Minibinder design against an Actinomycetes class I SAM-dependent methyltransferase

Target sequence: MPEHRDYDYNEEARNYDATRGGDARATAAANAVHELLPAGSRTLDIGGGTGIVANFLNKLGHEVTVVDSSAEMIRMCEARGTVPAVHADATSLPFPSSSVDNVIMIWLLHIVEDPAPFITEMARVLKPGGRFVTTVDKLQSSKPGHTRARTDAPELISRLCQEVGLAEQAPSSFVGYGQQGEPVYQLAVFERV

Starting binder sequence: MSFGKNLTMKEFIKVLRKEFSSKGKKLIDKANEYPEKYDEDDALKDFDIYLEKIKKLIKKYKEENGLSDEQYEELISYAYLHRVFFERMLLG

In silico complex, binder last:
């Protein structure tokens, strides 16, 4: 049985994370999210990638599970070894209805073709009184003048969340690291009624 | 051409990493500079064409250096890892 690979998943994850602002951007996101969630909560990080944000949320006392559709991202999250990782399609989550306290989608909904099934599945697994936190207008924050369709537009996400029984809460924001300086990323917050 | 001849697998992986990083940066920079003429879907398509060229390079390296099927599959898996990285760097 092979005892090692010729490349190190942790090295590859560190290199990739560095292109995305590394620990600094992930810490900023985690701190902002932490302020919006109950302490010690069970949270799904949908589209959590290498698990870098989830890692810092875990250090802040949250029980976080990363969910990602990329088997390669899951392997890197597992190699980091700080939080559980689940390889799954977020439009059909392998969790029971009303089973988690929070769901977060950080830097995800801007890259999906249709956010509606993601929002539907999030609402299904979220407990009554649970919170949903997502970035909105990510490209508008990091790539001013971009013309790509706004699948994470705040008004669209708010409408979809209302349709599945979530009530909008006060929004938040945090300063991050983007391709063009230090964008202010916008967070929309919802609570399942 | 005997690209990669006499490179260890670890050395070849470092060459592949540099190739993917360089190509990825060029495509992302192009999409950022000319967003109305060259969007993210165009960049993904171009990266996938490039990925097929890299897969052929990996096959040639396998043949020239007598790699096992397991070693070959590791290199292919590494190439797909960089495909995922590219997509996430471009879109996320």
């Amino acid at each position: 049985m092979p005892e090692h690979r010729d490349y190190d998943y942790n090295e590859e994850a560190r290199n990739y994370d560095a292109t995305r602002g590394g620990d600094a951007r992930a810490t900023a996101a985690a701190n902002a999210v932490h302020e919006l969630l109950p302490a010690g909560s069970r949270t799904l990080d949908i589209g959590g990638g290498t698990g870098i944000v989830a890692n810092f949320l875990n250090k802040l006392g949250h029980e976080v599970t990363v969910v990602d559709s990329s088997a390669e991202m899951i392997r890197m999250c597992e190699a980091r070894g700080t939080v559980p990782a689940v390889h799954a399609d977020a439009t059909s989550l392998p969790f029971p209805s009303s089973s988690v306290d929070n769901v977060i989608m950080i830097w995800l909904l801007h890259i999906v073709e249709d956010p509606a099934p993601f929002i539907t599945e999030m609402a299904r697994v979220l407990k009554p009184g649970g919170r949903f936190v997502t970035t909105v207008d990510k490209l508008q924050s990091s790539k001013p003048g971009h013309t790509r369709a706004r699948t994470d537009a705040p008004e669209l996400i708010s409408r979809l969340c209302q349709e599945v029984g979530l009530a909008e809460q006060a929004p938040s924001s945090f300063v991050g690291y983007g391709q063009q300086g230090e964008p202010v990323y916008q967070l929309a917050v919802f609570e399942r009624v | 051409m005997s690209f990669g001849k006499n490179l260890t697998m670890k050395e070849f992986i470092k060459v592949l990493r540099k190739e993917f990083s360089s190509k990825g940066k060029k495509l992302i920079d192009k999409a950022n500079e000319y967003p109305e003429k060259y969007d993210e879907d165009d960049a993904l398509k171009d990266f996938d064409i490039y990925l097929e060229k890299i897969k052929k390079l990996i096959k040639k390296y396998k043949e020239e250096n007598g790699l096992s099927d397991e070693q070959y599959e590791e290199l292919i898996s590494y190439a797909y890892l960089h495909r995922v990285f590219f997509e996430r760097m471009l879109l996320g």

The site on the methyltransferase included an acidic N-terminal stretch (D6, E11, E12), hydrophobic side chains (Y16, M73, M76) near D68, and a basic region (R20, R25, K138, K143, R148). The 92-residue binder met it mainly through helix 3 and the C-terminus, with further contacts from helices 1 and 2. All structures were computed models, and all binding outcomes were predictions drawn from them, not measurements. Each mutant carried two binder substitutions and was compared with the incumbent, the best design up to that point.

The mutant containing Y78F and R88K was predicted to bind far more loosely than the starting design, and it yielded no reliable model. On helix 3, Y78 had hydrogen-bonded to target E12, while R88 had lain against target Y16 and M73 and formed a salt bridge with D68. Phenylalanine lacks the hydroxyl and lysine is shorter than arginine, so either could have been responsible.

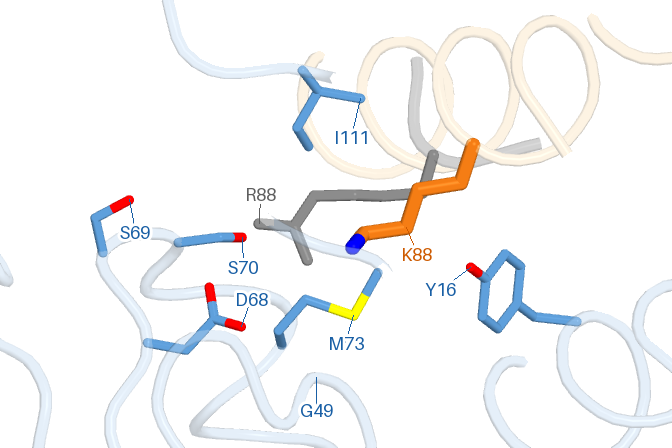
R88K near target Y16, D68 and M73, with the old side chain gray, the new one orange and target residues blue. Dashes in these pictures mark polar contacts in a single prediction; the text follows the consensus of the predictions, so the two can differ.

Under E74R and L81F, the predicted interaction was heavily disfavoured, and the binder's placement was uncertain. E74 had hydrogen-bonded to the backbone of target D6 despite their like charges, and L81 had rested against target E12, E72 and M76. Arginine should suit an acidic neighbour, whereas a rigid ring might have crowded position 81.

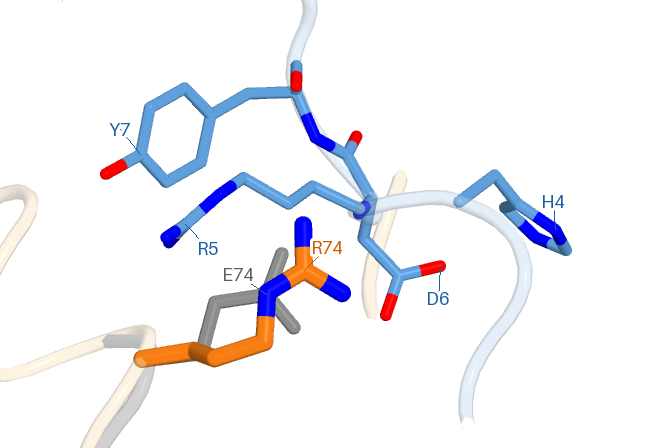
E74R, overlaid on the earlier design's pose, near target R5, D6 and Y7.

When E74R was assessed with G92D, modelled binding was stronger, and this mutant became the incumbent. R74 replaced the like-charge pairing with a salt bridge to target D6. At the C-terminus, glycine had offered only backbone hydrogen bonds, but D92 formed salt bridges with target R20, R25 and K138. Both substitutions complemented local charge, though their shares could not be separated. The result also made L81F the likelier cause of the preceding loss.

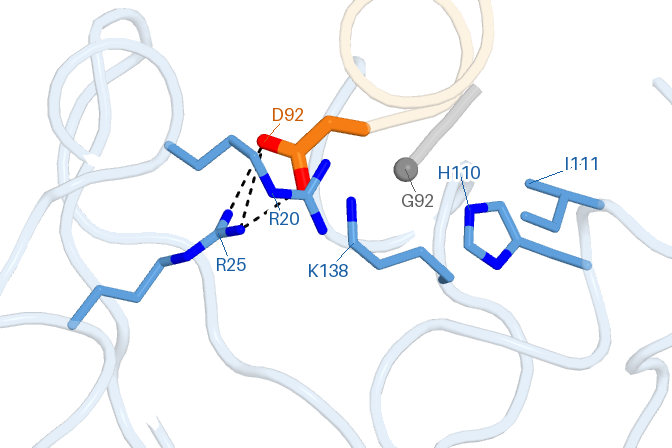
G92D near target R20, R25 and K138.

With E40S and D92S in place, the binder was predicted to underperform the incumbent. On helix 2, the salt bridge from E40 to target R148 gave way to a hydrogen bond. S92 kept a backbone hydrogen bond to target K138 but none of the salt bridges. Removing negative charge from a basic surface probably explained the decline.

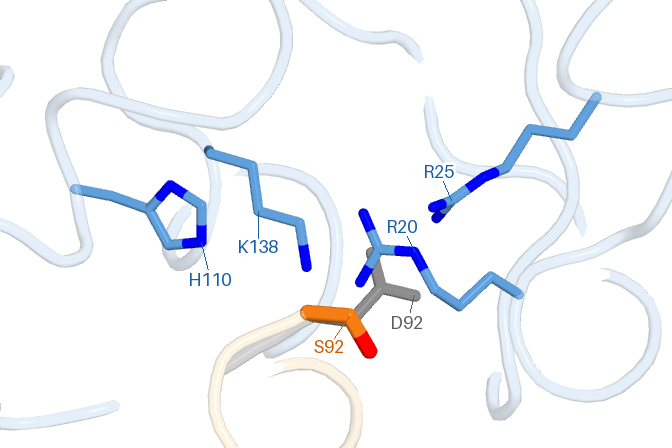
D92S near target R20, R25 and K138.

For S77E and L90Y, predicted binding deteriorated. Position 77 exchanged a glancing contact with target E72 for one with R75, and Y90 merely preserved leucine's backbone hydrogen bond to target K143. Neither larger side chain found a firm partner, and binder D39 lost its salt bridge to target R148, but the cause remained unclear.

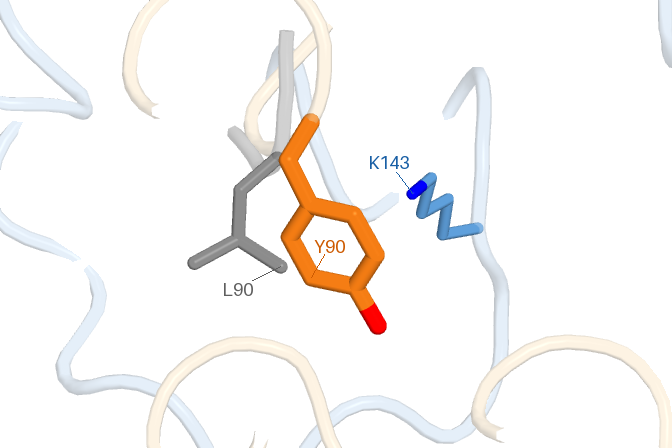
L90Y beside target K143.

R17E together with F85E greatly destabilized the computed complex, leaving no dependable pose. R17 on helix 1 had paired with target E11 and E12, so glutamate would be expected to repel them. F85 had nestled against target Y16, M73 and M76, a hydrophobic patch poorly suited to a charge.

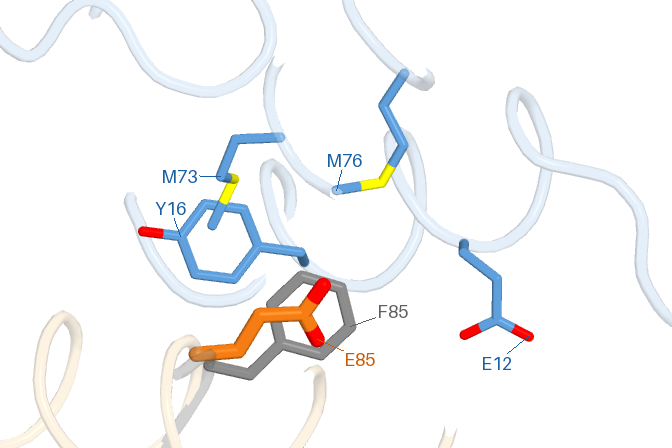
F85E, overlaid on the earlier design's pose, near target Y16, M73 and M76.

The sequence carrying Y78R and D92E bound more loosely in the prediction. R78 made salt bridges with target E12 and E72 but gave up tyrosine's packing on Y7, and binder M9 and I13 lost contact with the target's N-terminal stretch. E92 retained aspartate's salt bridges, though not its packing against target R20. The new ion pairs apparently did not make up for the lost packing.

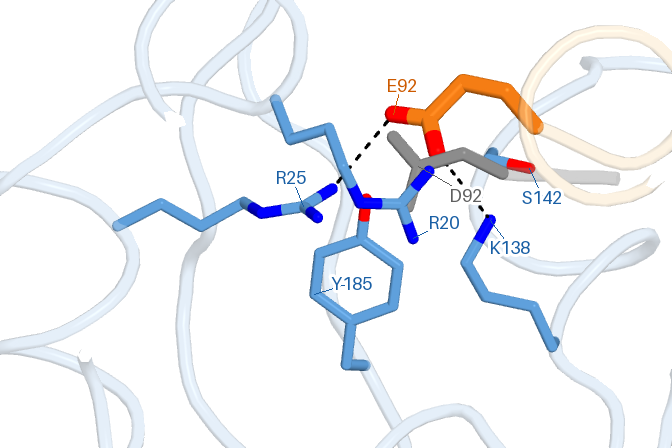
D92E near target R20, R25 and K138.

With E40Q and F85M, the modelled interaction was favoured, and the pair was carried forward. Q40 only grazed target L139, K143 and R148, giving up glutamate's bonds to H146 and R148. M85 stayed on target Y16 without phenylalanine's contacts to M73 and M76, while binder L91 gained packing on target R148. Flexible methionine may have let the helix settle better, but the contacts did not explain the gain.

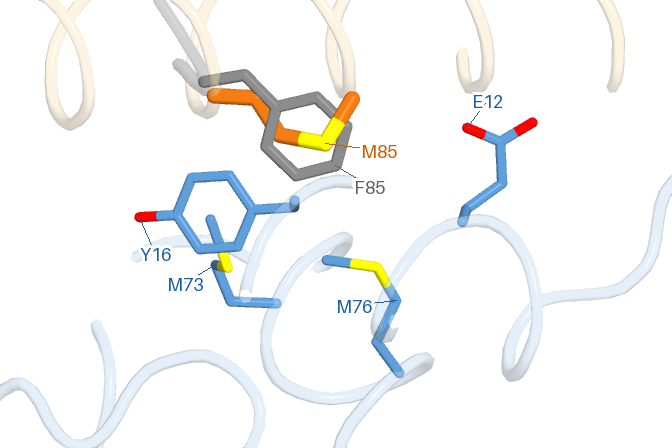
F85M near target Y16, M73 and M76.

The R88Q and L91I mutant was expected to bind much less strongly than the incumbent, and no trustworthy pose emerged. Neutral glutamine could not reproduce the salt bridge to target D68. L91 had sat against target I111 and R148, with its backbone bonded to H110, and isoleucine's branching near the backbone may have disturbed that fit.

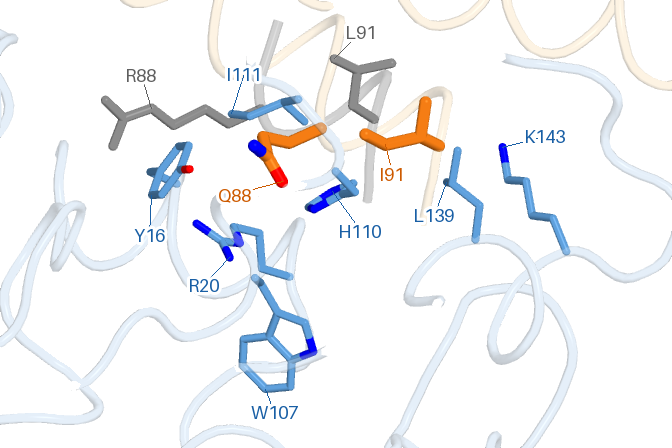
L91I and R88Q near target Y16, R20, H110 and I111.

Carrying Y80V and D92P, the binder fell far short of the incumbent in predicted binding. Y80 had had no consistent target contact, and valine only brushed target E72. P92 touched target K143 but forfeited the salt bridges to R20, R25 and K138, while binder R88 and L90 lost backbone hydrogen bonds. Disruption around the C-terminus seemed the likelier explanation.

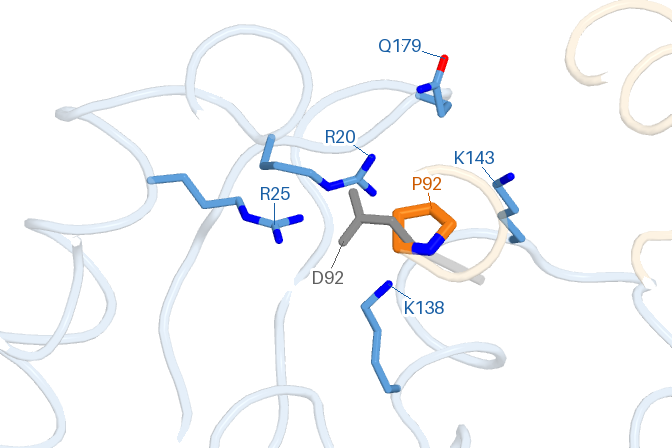
D92P near target R20, R25, K138 and K143.

For M85I and R88L, computed binding deteriorated sharply. Both new side chains still touched target Y16, and position 88 kept its backbone hydrogen bond to R20. Leucine, however, lost the target D68 salt bridge and the M73 contact, suggesting that hydrophobic packing alone could not replace arginine, although I85 may also have contributed.

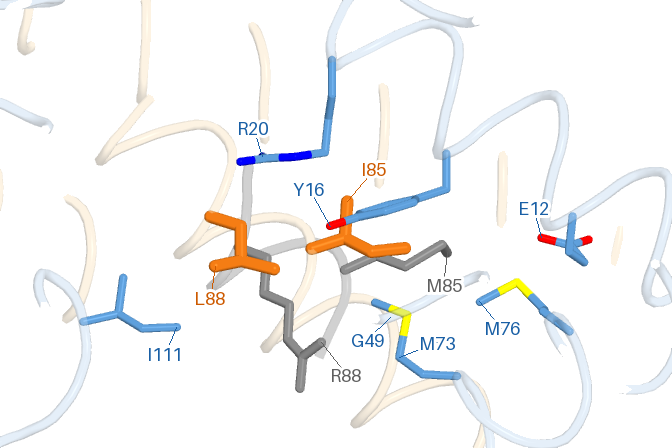
R88L and M85I near target Y16, R20 and M73.

I13L combined with M89P was predicted to destabilize the complex severely, with no credible placement of the binder. I13 had contacted target D6 and Y7, and M89 had covered target Y16 and T19. The leucine was a conservative change, but proline lacks a backbone NH and could have distorted the end of helix 3.

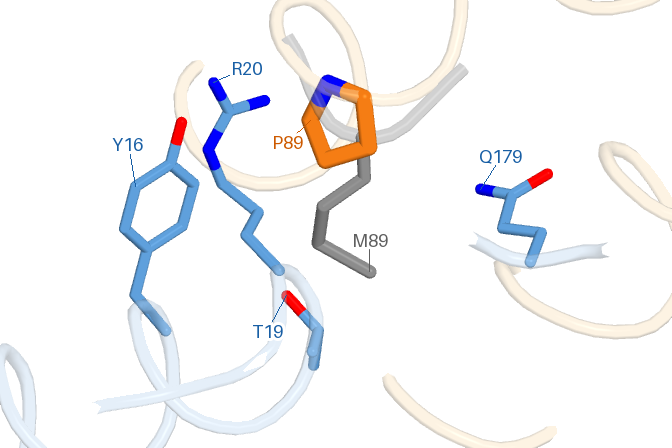
M89P near target Y16, T19 and R20.

The mutant with Q40N and L81I was modelled as a looser binder. N40, like glutamine, made only marginal contacts. I81 kept target E72 but left M76 for Y7 and Y9, and binder D92 lost its backbone hydrogen bond to target S142. Isoleucine's different shape may have shifted helix 3.

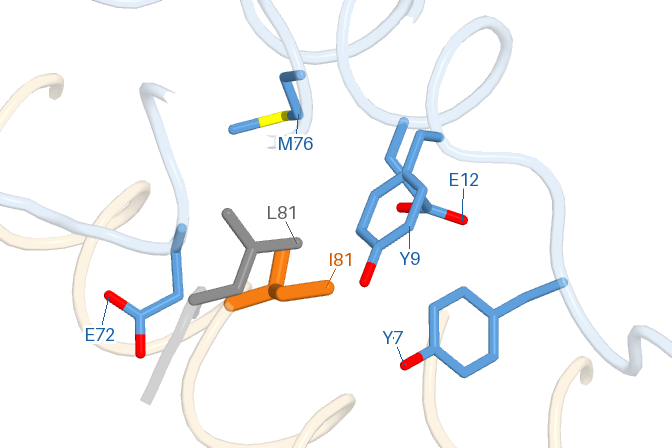
L81I near target Y7, Y9, E72 and M76.

Under S22N and M85L, the predicted interaction was disfavoured. Position 22 on helix 1 had no lasting target contact before or after. L85 added target M76 to its Y16 contact, but binder V84 lost target S70 and binder D92 lost target S142. Branched leucine may have fitted less easily than methionine despite the added packing.

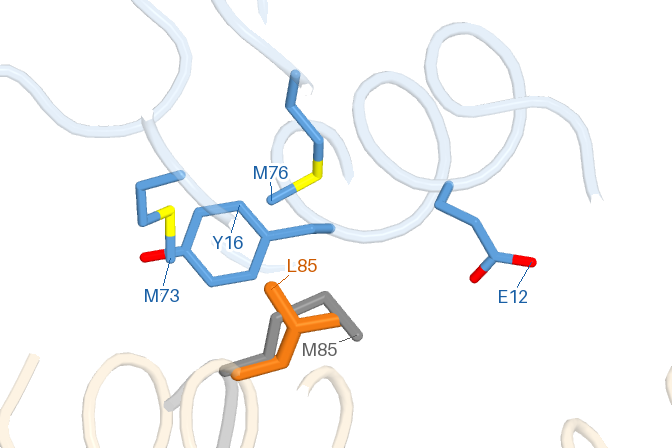
M85L near target Y16, M73 and M76.

When K10L and R88E were assessed, predicted binding was far weaker and the pose was unresolved. K10 on helix 1 had lain against target D6, so leucine removed a positive charge near an acid. Glutamate at 88 would face target D68 with a like charge, plausibly the greater penalty.

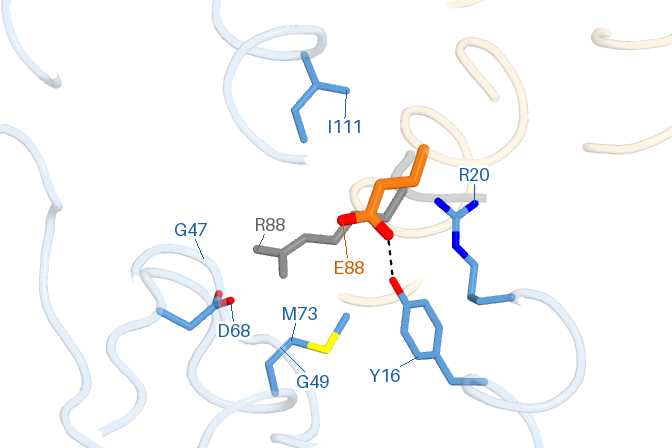
R88E near target Y16, D68 and M73.

With D39P and S77A, the binder was predicted to outbind the incumbent, and both were kept. D39, in the loop before helix 2, had lacked a stable partner in the incumbent. Proline there lightly touched target T147, and nearby binder P35 gained packing on target G145. A77 still only skimmed target E72. Proline may have stiffened the loop and alanine stabilized helix 3, but neither effect was isolated.

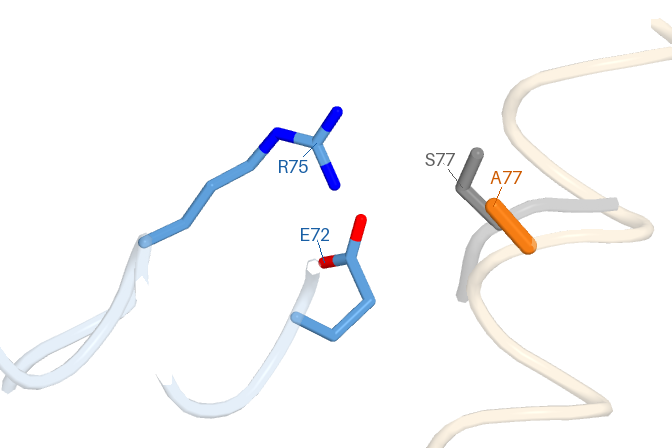
S77A near target E72 and R75.

This mutant was the best design overall, combining D39P, E40Q, E74R, S77A, F85M and G92D. Its interface was modelled with confidence, and its predicted binding was far better than that of the start.

Final binder sequence: MSFGKNLTMKEFIKVLRKEFSSKGKKLIDKANEYPEKYPQDDALKDFDIYLEKIKKLIKKYKEENGLSDEQYERLIAYAYLHRVMFERMLLD

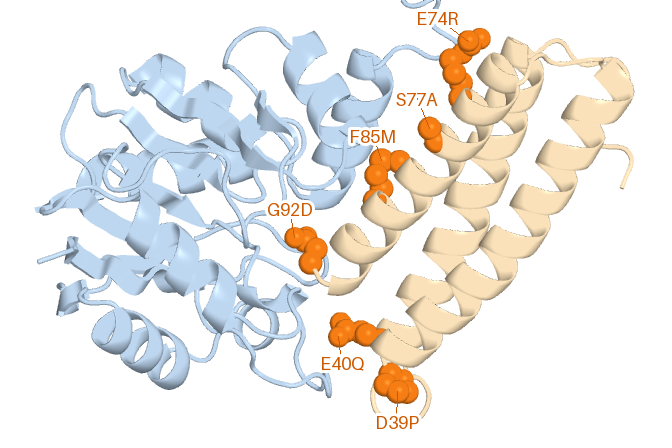
The final complex, with the target pale blue, the binder pale orange and side chains differing from the start as orange spheres.

Although the substitutions were always paired, the predictions consistently favoured a binder that matched the target's charges: R17 against target E11 and E12, R74 against target D6, and aspartate at 92 among target R20, R25 and K138. They favoured arginine at 88 for target D68, since every mutant replacing it fared far worse. Packing was best served by binder Y78 on target Y7 and E12, L81 on target M76, M85 and M89 on target Y16, and L91 on target I111. At the edge, the best design had proline at 39, glutamine at 40 and alanine at 77. The predictions argued against acids at 17, 85 or 88, phenylalanine or isoleucine at 81, branched side chains at 85, and proline at 89 or 92.